A minibinder can bury only a small area, so each residue at its interface has to repay the cost of leaving water. The site considered here, on an ATP-binding protein from an unclassified Nostoc, made that a varied problem. It presented strand backbone able to hydrogen bond, with hydrophobic and charged side chains intermingled on the surrounding helices and loops.

Target sequence: MVVHDYLSYSLSEINSALKRSGRLDWKIPIFPPDESERTDLFKHYLAKIDFAQIINFEILADKSSRFTSSDIELVCREVRNAILLEEISSSLTTSDIITYINNLQDGGLTLNEEQVKEFLEECKRLTVKNPKLETLKLEWGLA

Starting binder, 75 residues: DDDDDDDELKELIGEILNKPYSSEEKIRLLAELLAEFDDGDITLTAYVFSYNDGGFKPTEIEIDKDDGGWYPVFQ

Here is the predicted structure of the unmutated complex.
Amino acid sequence: MVVHDYLSYSLSEINSALKRSGRLDWKIPIFPPDESERTDLFKHYLAKIDFAQIINFEILADKSSRFTSSDIELVCREVRNAILLEEISSSLTTSDIITYINNLQDGGLTLNEEQVKEFLEECKRLTVKNPKLETLKLEWGLA
Amino acid sequence: DDDDDDDELKELIGEILNKPYSSEEKIRLLAELLAEFDDGDITLTAYVFSYNDGGFKPTEIEIDKDDGGWYPVFQ
């Protein structure tokens, strides 16, 4: 995944640097962001763009249901890069950014029946419960 | 008993998980948290739900600490 190349720790580095002896095995979920978190992530990754129009970040969050933080970062990076390369104008609208969201064809977690079963089995293994699980299930239509 | 110490760590983990941070930032904070709870060897396994080539697949990330450790909180 291209996004992992921009983390301060790649999965490979984390595995080699942190992987050693541990006898307490706590399993914690890092779920994709909910709508409120997605709003803040869009604000964060687009913060340095001086938009000519007011951007409605809540609408961006609504249109990016099931997106991971990596998906949101990728969308925002594509917007920043397109502006930097003068491929689009910084006078773009909220709808223009939604086009970038919609164009991310593998964006968002789309679960088929087998993946739902796998997700629920992994949740049974969690040592530390995450209170957002039920909220995310409703947002994803898994209830 | 032992559950009180686990409850405190579990609460701090929950606070990190509920922040609007990227997965990388959450993993960093979890590693820093473990370093502060110096009680022996502990490993957290983070299940990061992220995009990858196969679509939806959680990635397991093992977070070790040098100086601290906690025992499981899960019932």

All structures and effects on binding described here were computed, and none was tested by experiment.

In the starting model, the binder's first strand paired with the target's backbone from Leu24 to Ile30, while two binder helices covered target Trp26, Ile28 and Ile30. Each round applied a few swaps to the best design so far, called the baseline.

## Round 1: S22I and S23P

Binder Ser22, in a loop, only grazed target Leu41, Tyr45 and Ser69, and Ser23, at the start of the second helix, grazed Ile30 and Ser69. With S22I and S23P introduced, binding was predicted to improve, and the variant became the baseline.

Ile22 lay against target Tyr45, Ser69 and Glu73 and made a backbone hydrogen bond to Tyr45, while Pro23 rested on Ile30. The pair probably helped by burying more nonpolar surface, and proline is also well suited to a helix's first turn.

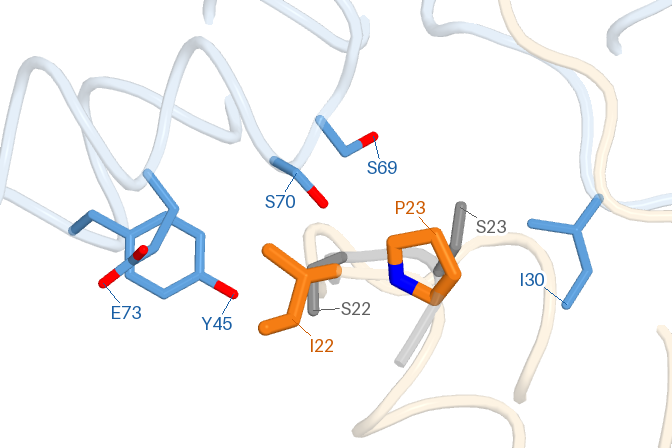
S22I and S23P near target Ile30, Tyr45, Ser69 and Glu73, with old side chains gray, new ones orange and target residues blue. Each close-up shows one of several predicted models, with close polar atoms joined by dashes; a bond that most other predictions lack is treated as absent in the text.

## Round 2: G14I and F49P

Binder Gly14, in the first helix, had no lasting contact. Phe49, in the first strand, touched target Pro29, Phe31, Pro32 and Phe119 and shared a backbone hydrogen bond with Ile30. For the G14I/F49P variant, predicted binding deteriorated sharply, and the baseline stood.

The complex could not be modeled reliably. Proline lacks both an aromatic ring and an amide hydrogen for strand pairing, which may have mattered, but the two swaps could not be judged separately.

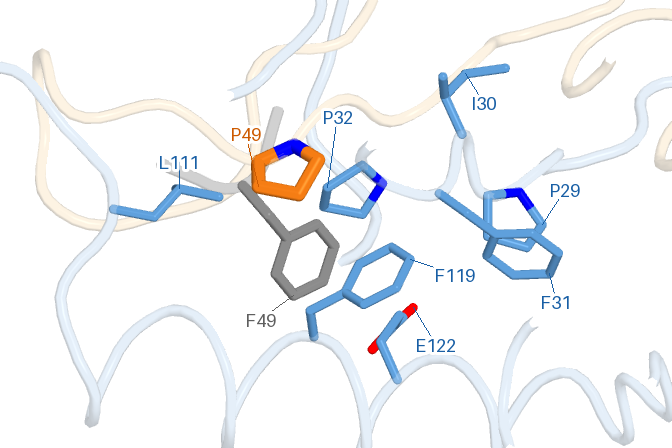
F49P among target Pro29, Ile30, Phe31, Pro32 and Phe119.

## Round 3: I42S and F49P

F49P was next combined with a swap at the other end of the strand, where binder Ile42 leaned on target Leu24. The computed verdict was an impaired binder, and neither swap was kept.

The binder shifted. Ser42 only brushed target Arg23, Leu24 and Trp26, and Pro49 met Pro32, Thr68 and Leu111 without reaching Phe119 or bonding to Ile30. Both ends of the strand seemed to have lost hydrophobic support.

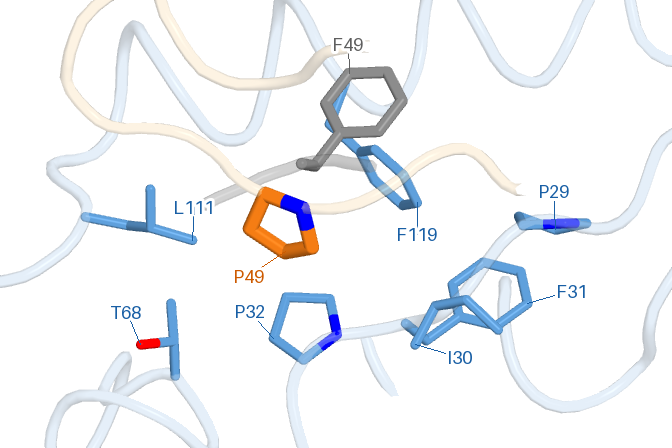
F49P with target Ile30, Pro32, Thr68, Leu111 and Phe119.

## Round 4: D41W and Y51E

Binder Asp41, in a loop, touched target Arg23 and paired with the backbone of Leu24. Tyr51, another loop residue, contacted target Pro32, Arg66, Thr68, Leu109 and Trp140, hydrogen bonding to the last. The D41W/Y51E interface was predicted to bind worse, so the baseline remained.

Trp41 kept target Arg23 but lost the backbone bond, and Glu51 reached only Ser70 and Thr110. Removing an acid beside arginine and vacating the tyrosine's niche were both plausible costs.

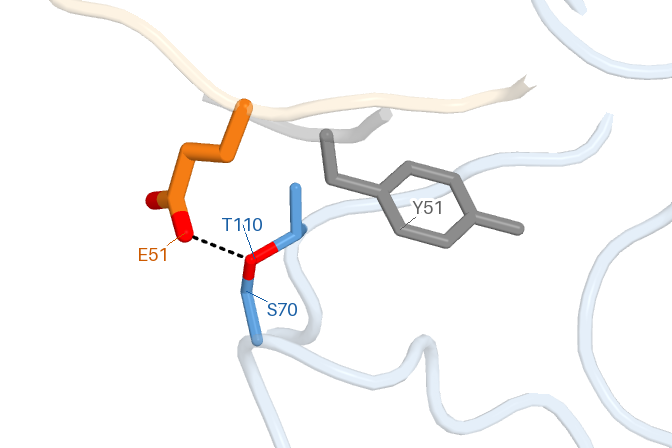
Y51E beside target Ser70 and Thr110.

## Round 5: E25D, E32Q and I63V

In the binder's second helix, Glu25 hydrogen bonded to target Tyr45 and Glu32 touched Val3. Ile63, in the second strand, had no regular partner. With all three swaps introduced, binding was expected to weaken greatly, and they were discarded.

No trustworthy pose emerged. The shorter aspartate might have fallen short of target Tyr45, but the contacts hardly explained so large an effect from conservative swaps.

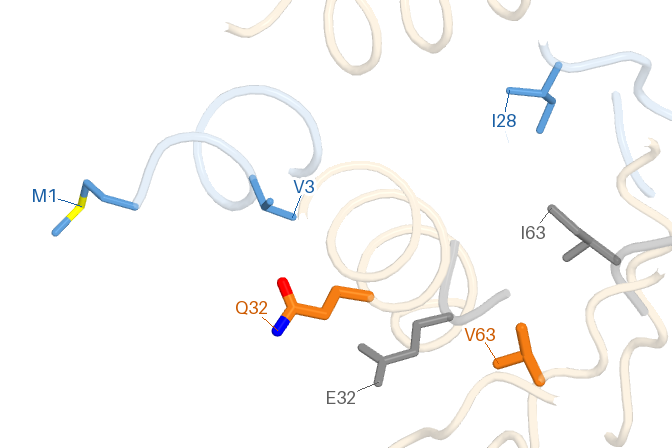
E32Q and I63V with target Met1, Val3 and Ile28.

## Round 6: D39A and Y51L

Binder Asp39, in a loop, skimmed target Arg20, while Tyr51 still occupied its niche by Pro32 and Trp140. For the D39A/Y51L variant, modeled binding deteriorated severely, and the baseline was retained.

The binder's placement became uncertain. Leucine could not supply the tyrosine's hydrogen bond, which may have mattered in this pose, although D39A could also have contributed.

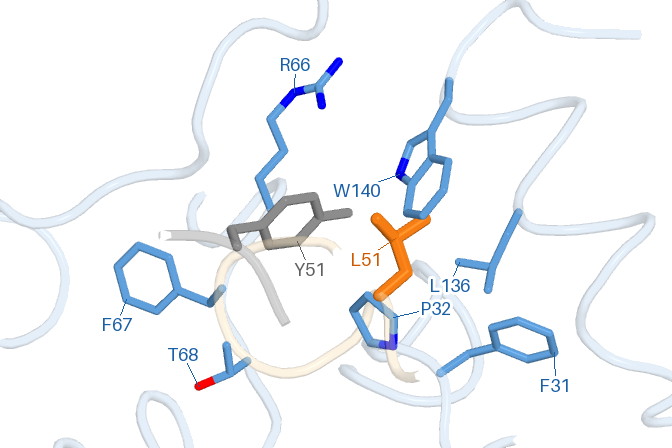
Y51L, overlaid on the earlier pose, near target Pro32, Arg66, Thr68 and Trp140.

## Round 7: D6A, K19Q and E36R

Binder Asp6, in the first helix, touched target Trp26. Loop residue Lys19 lay against target Tyr6 and hydrogen bonded to its backbone, and Glu36, in the second helix, touched Leu11. The triple variant was predicted to be a greatly impaired binder and was set aside.

Again there was no dependable pose. Three contacting residues had changed in charge at once, so no single cause could be assigned.

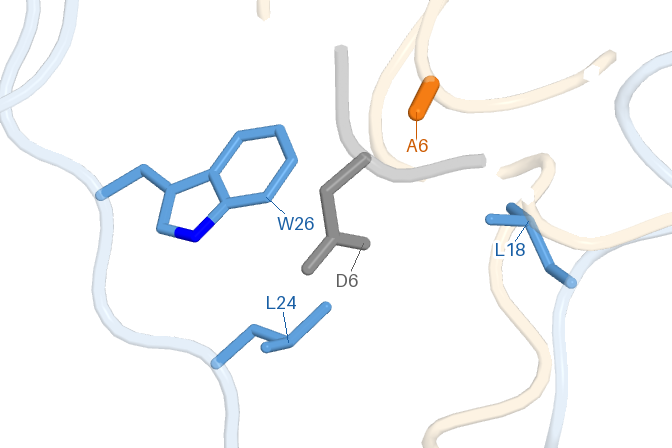
D6A, overlaid on the earlier pose, near target Leu18, Leu24 and Trp26.

## Round 8: Y47F and V48Y

In the first strand, binder Tyr47 touched target Lys27 and paired with the backbone of Ile28 and Ile30, while Val48 rested on Ile30. The Y47F/V48Y interface was computed to bind better, and both swaps entered the baseline.

In a shifted pose, Phe47 kept its backbone bonds and settled among target Ile28, Pro29, Phe119, Glu122, Cys123 and Leu126. Tyr48 stayed on Ile30. Binder Phe49 lost its backbone bond but gained target Leu111 and Gln115. Shedding the hydroxyl may have made the ring at 47 easier to bury, though neither swap was tested alone.

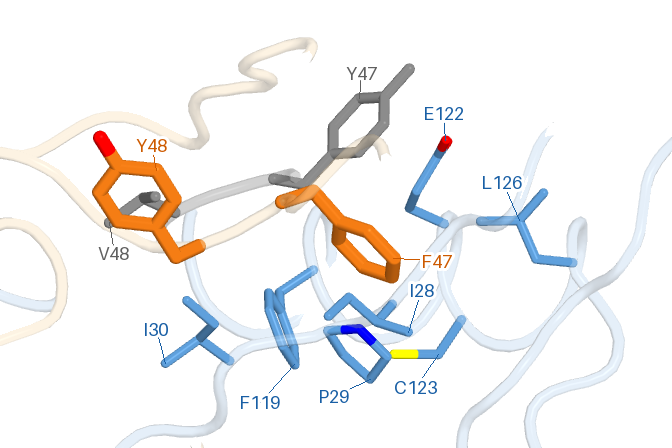
Y47F and V48Y with target Ile28, Pro29, Ile30, Phe119, Glu122 and Leu126.

## Round 9: P20V and G40S

Binder Pro20 nestled against target Asp40, Leu41 and His44, whereas Gly40, in a different loop, had no persistent contact. When P20V and G40S were introduced, predicted binding weakened greatly, and the baseline stood.

The pose moved, Val20 met target Tyr6 instead, and Ser40 found no partner. Binder Ile22 also lost its bond to target Tyr45, suggesting that the rigid proline had helped position the loop.

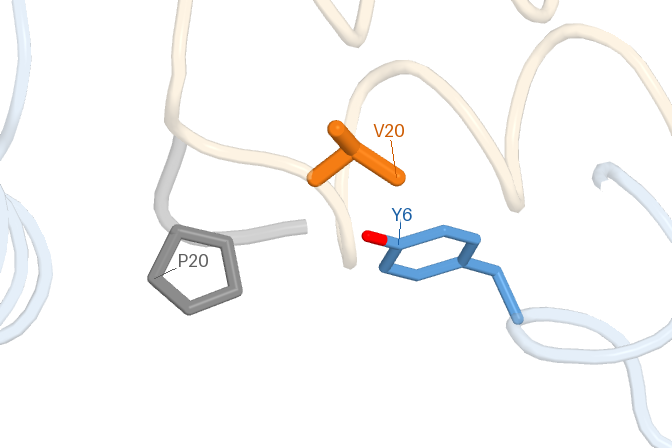
P20V beside target Tyr6.

## Round 10: I22M and A46L

Binder Ile22 held target Tyr45, Ser69 and Glu73, and Ala46, in the first strand, touched Ile30. For the I22M/A46L variant, expected binding deteriorated steeply, and both swaps were dropped.

Met22 touched target Ser70 and Glu73 but lost Tyr45 altogether. Leu46 added Ile28, yet binder Asp6 and Ile42 came away from target Trp26. Flexible methionine may have fitted poorly, or leucine may have crowded the strand.

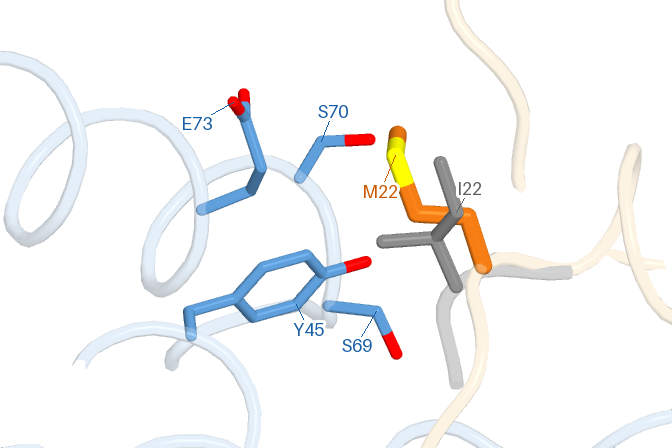
I22M with target Tyr45, Ser69, Ser70 and Glu73.

## Round 11: G14I, Y51P and F56P

Binder Gly14 now skimmed target Tyr6 and Leu7, and Tyr51 no longer had a stable contact. Loop residue Phe56 touched target Thr68, Ser70, Thr110 and Leu111, with a backbone hydrogen bond to Gln115. The predicted verdict was an improved binder, which became the baseline.

The pose adjusted. Ile14 only grazed target Lys129, Pro51 touched Ser70, and Pro56 kept all the old partners except Ser70. The contacts offered little explanation, but the prolines may have stiffened the loop, and replacing glycine may have steadied the helix. Tyr51, having left its niche, was apparently dispensable.

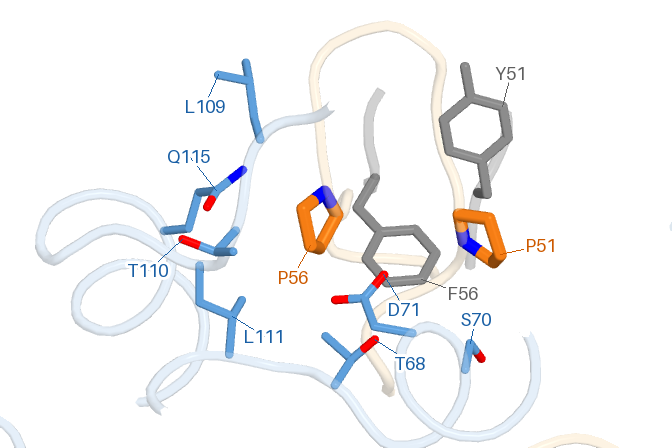
Y51P and F56P near target Thr68, Ser70, Thr110, Leu111 and Gln115.

## Round 12: G68D and Y71E

Binder loop residues Gly68 and Tyr71 made no sustained contact with the target. The G68D/Y71E interface was predicted to bind about as before, and the baseline was kept.

Neither acid found a partner, presumably because this loop lay away from the interface.

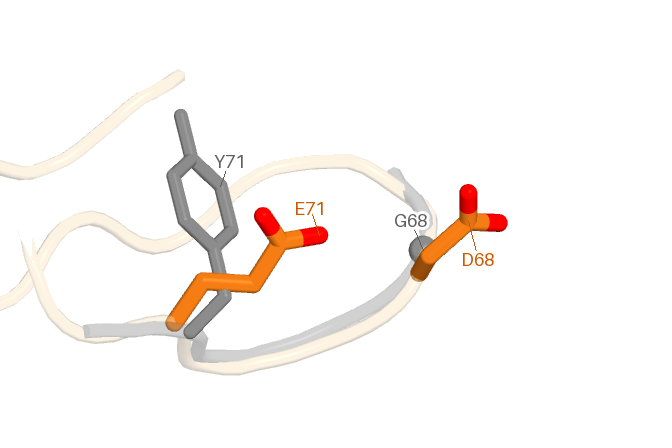
G68D and Y71E, with no target residue near enough to draw.

## Round 13: E24A and R28K

In the second helix, binder Glu24 brushed target Ser70, and Arg28 had no consistent contact. With E24A and R28K introduced, binding was predicted to weaken greatly, so neither was adopted.

Neither new residue engaged the target, but the binder moved, and its Ile22 lost the bond to target Tyr45 while Pro23 left Ile30. The effect was probably indirect, perhaps through loss of a helix-stabilizing salt bridge between the two original residues.

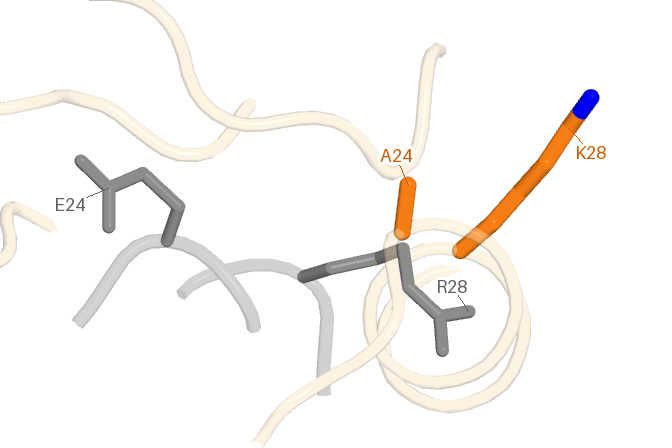
E24A and R28K, with no target residue within drawing range.

## Round 14: F47R and G68P

Binder Phe47 now touched target Phe119 and Glu122 and paired with Ile28 and Ile30, while Gly68 remained free. For the F47R/G68P variant, predicted binding persisted roughly unchanged, and the baseline stayed.

Despite a shift in pose, Arg47 kept both backbone pairings and the contact with target Phe119. Pro68 touched nothing on the target. Arginine's long chain and flat guanidinium group may have substituted for the ring.

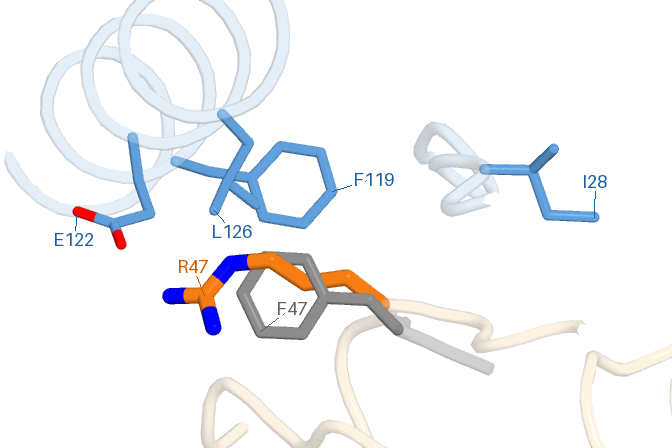
F47R among target Ile28, Phe119, Glu122 and Leu126.

## Round 15: L9A, L17V and F49A

In the first helix, binder Leu9 touched target Trp26 and Leu17 touched Ile28. Phe49 contacted target Pro32, Thr68, Leu111, Gln115 and Phe119. The computed verdict on the three swaps was a severely impaired binder, and none was retained.

The binder took a different pose, with Ala9 on target Ile14 and Trp26, Val17 on Ile30, and Ala49 on Pro32, Leu111 and Phe119. Shrinking three hydrophobic side chains together probably left too little bulk to hold the original arrangement.

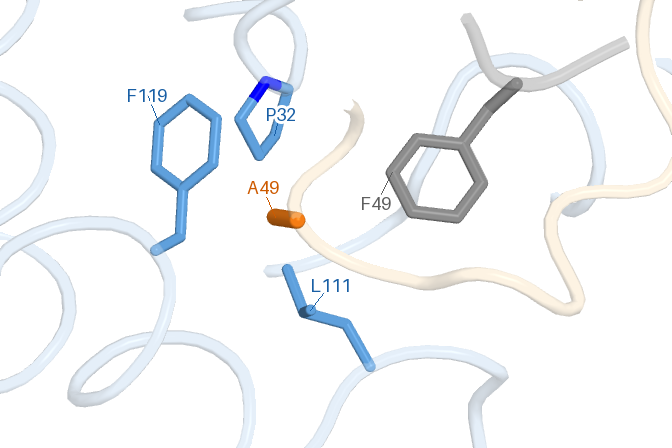
F49A near target Pro32, Leu111 and Phe119.

## Round 16: F47L and I61E

Binder Phe47 still lay against target Phe119 and Glu122, and Ile61, in the second strand, had no enduring contact. The F47L/I61E interface was expected to bind far worse, leaving the baseline in place.

In a displaced pose, Leu47 kept its backbone bonds and target Glu122 but lost Phe119, which arginine had preserved. Glu61 made no contact. Leucine may have been too short, or the new charge may have disturbed the binder's own fold.

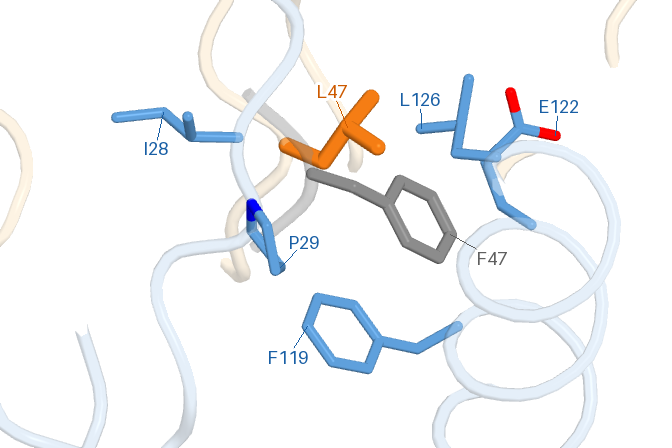
F47L with target Ile28, Pro29, Phe119, Glu122 and Leu126.

## Round 17: P20R and V73F

Binder Pro20 sat against target Asp40, Leu41 and His44, while Val73, in a loop, stayed clear of the target. Introducing P20R and V73F was predicted to weaken binding greatly, and the baseline held.

No credible complex was obtained. As in round 9, losing proline may have loosened the loop, although a second swap accompanied it both times.

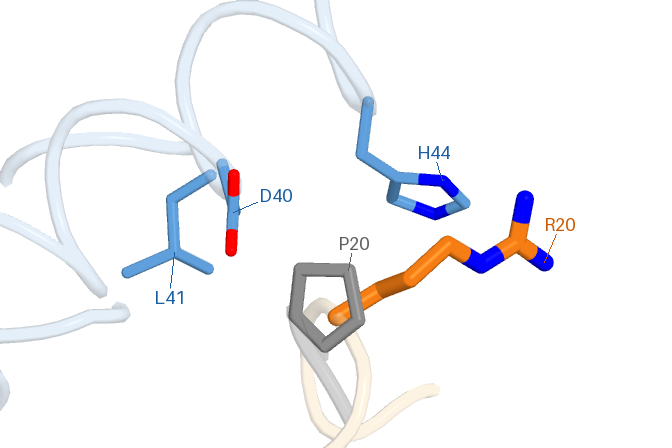
P20R, overlaid on the earlier pose, near target Asp40, Leu41 and His44.

## Round 18: D6I and Y21L

Binder Asp6 had by now lost its contact with the target, and loop residue Tyr21 touched target His44. For the D6I/Y21L variant, modeled binding improved, making it the baseline.

The binder repositioned. Ile6 lay against target Ala17, Leu18 and Trp26, Leu21 kept His44, and binder Asp2 gained a salt bridge with target Arg20. Isoleucine probably suited this nonpolar patch better than aspartate, though Y21L may have shared the credit.

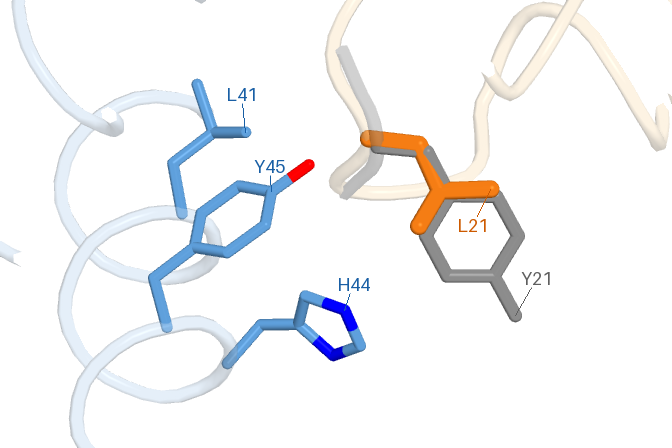
Y21L near target Leu41, His44 and Tyr45.

## Round 19: I42S and F49P

Binder Ile42 now contacted target Leu18, Leu24 and Trp26, and Phe49 contacted Leu111, Gln115 and Phe119. The predicted verdict for I42S/F49P in this setting was an impaired binder, and the baseline was unchanged.

The pose shifted. Ser42 touched target Leu24 and hydrogen bonded to its backbone but lost Leu18 and Trp26, while Pro49 touched Pro32, Leu111 and Phe119. The new polar bonding apparently did not repay the lost hydrophobic bulk.

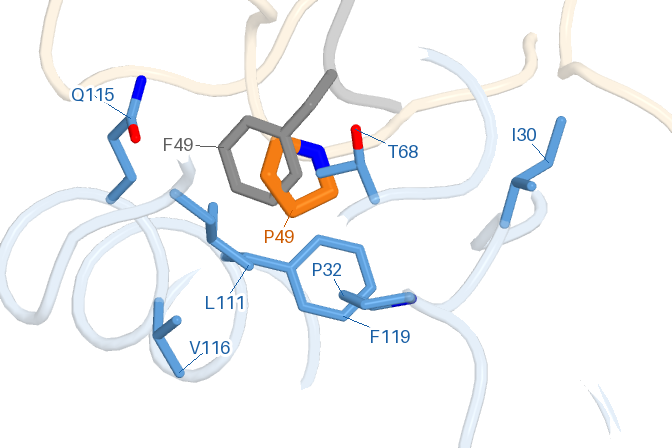
F49P with target Pro32, Leu111, Gln115 and Phe119.

## The resulting design

The best design was that of round 18, carrying D6I, G14I, Y21L, S22I, S23P, Y47F, V48Y, Y51P and F56P. It was predicted to bind far better than the starting binder, and its interface was modeled with confidence.

Final sequence: DDDDDIDELKELIIEILNKPLIPEEKIRLLAELLAEFDDGDITLTAFYFSPNDGGPKPTEIEIDKDDGGWYPVFQ

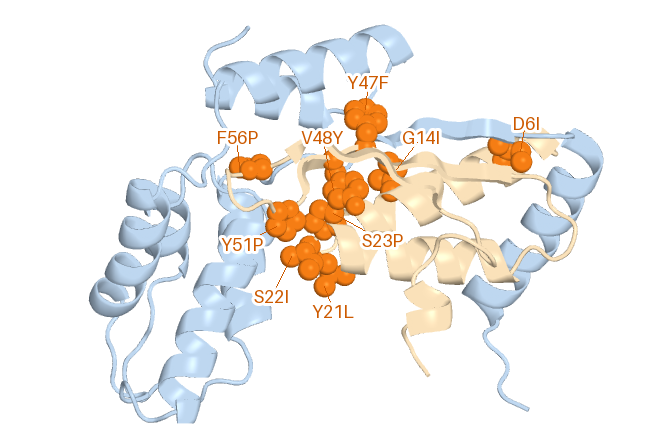
The final complex, with the target pale blue, the binder pale orange and side chains that differ from the start as orange spheres.

The predictions favored a binder strand, residues 41 to 47, paired with the target's backbone from Leu24 to Ile30 and flanked by hydrophobic side chains. At one end, binder Ile6, Leu9 and Ile42 covered target Leu18 and Trp26, with the charged Asp2 and Asp41 meeting target Arg20 and Arg23 nearby. At the other, binder positions 47 and 49 suited large side chains able to reach target Phe119. Phenylalanine served at both, and arginine was tolerated at 47.

The models also favored compact, nonpolar residues from binder positions 20 to 23: Pro20 and Leu21 at target His44, Ile22 at Tyr45, and Pro23 at Ile30. Prolines suited the loop at 51 and 56 once the pose had shifted, while 68 and 71 appeared permissive.

Because swaps always came in groups, the warnings applied to combinations. The predictions disfavored those that replaced binder Pro20 or Ile22, shrank the hydrophobic residues at 9, 17, 42, 47 or 49, or altered the second helix's charged residues, even where those made little contact with the target.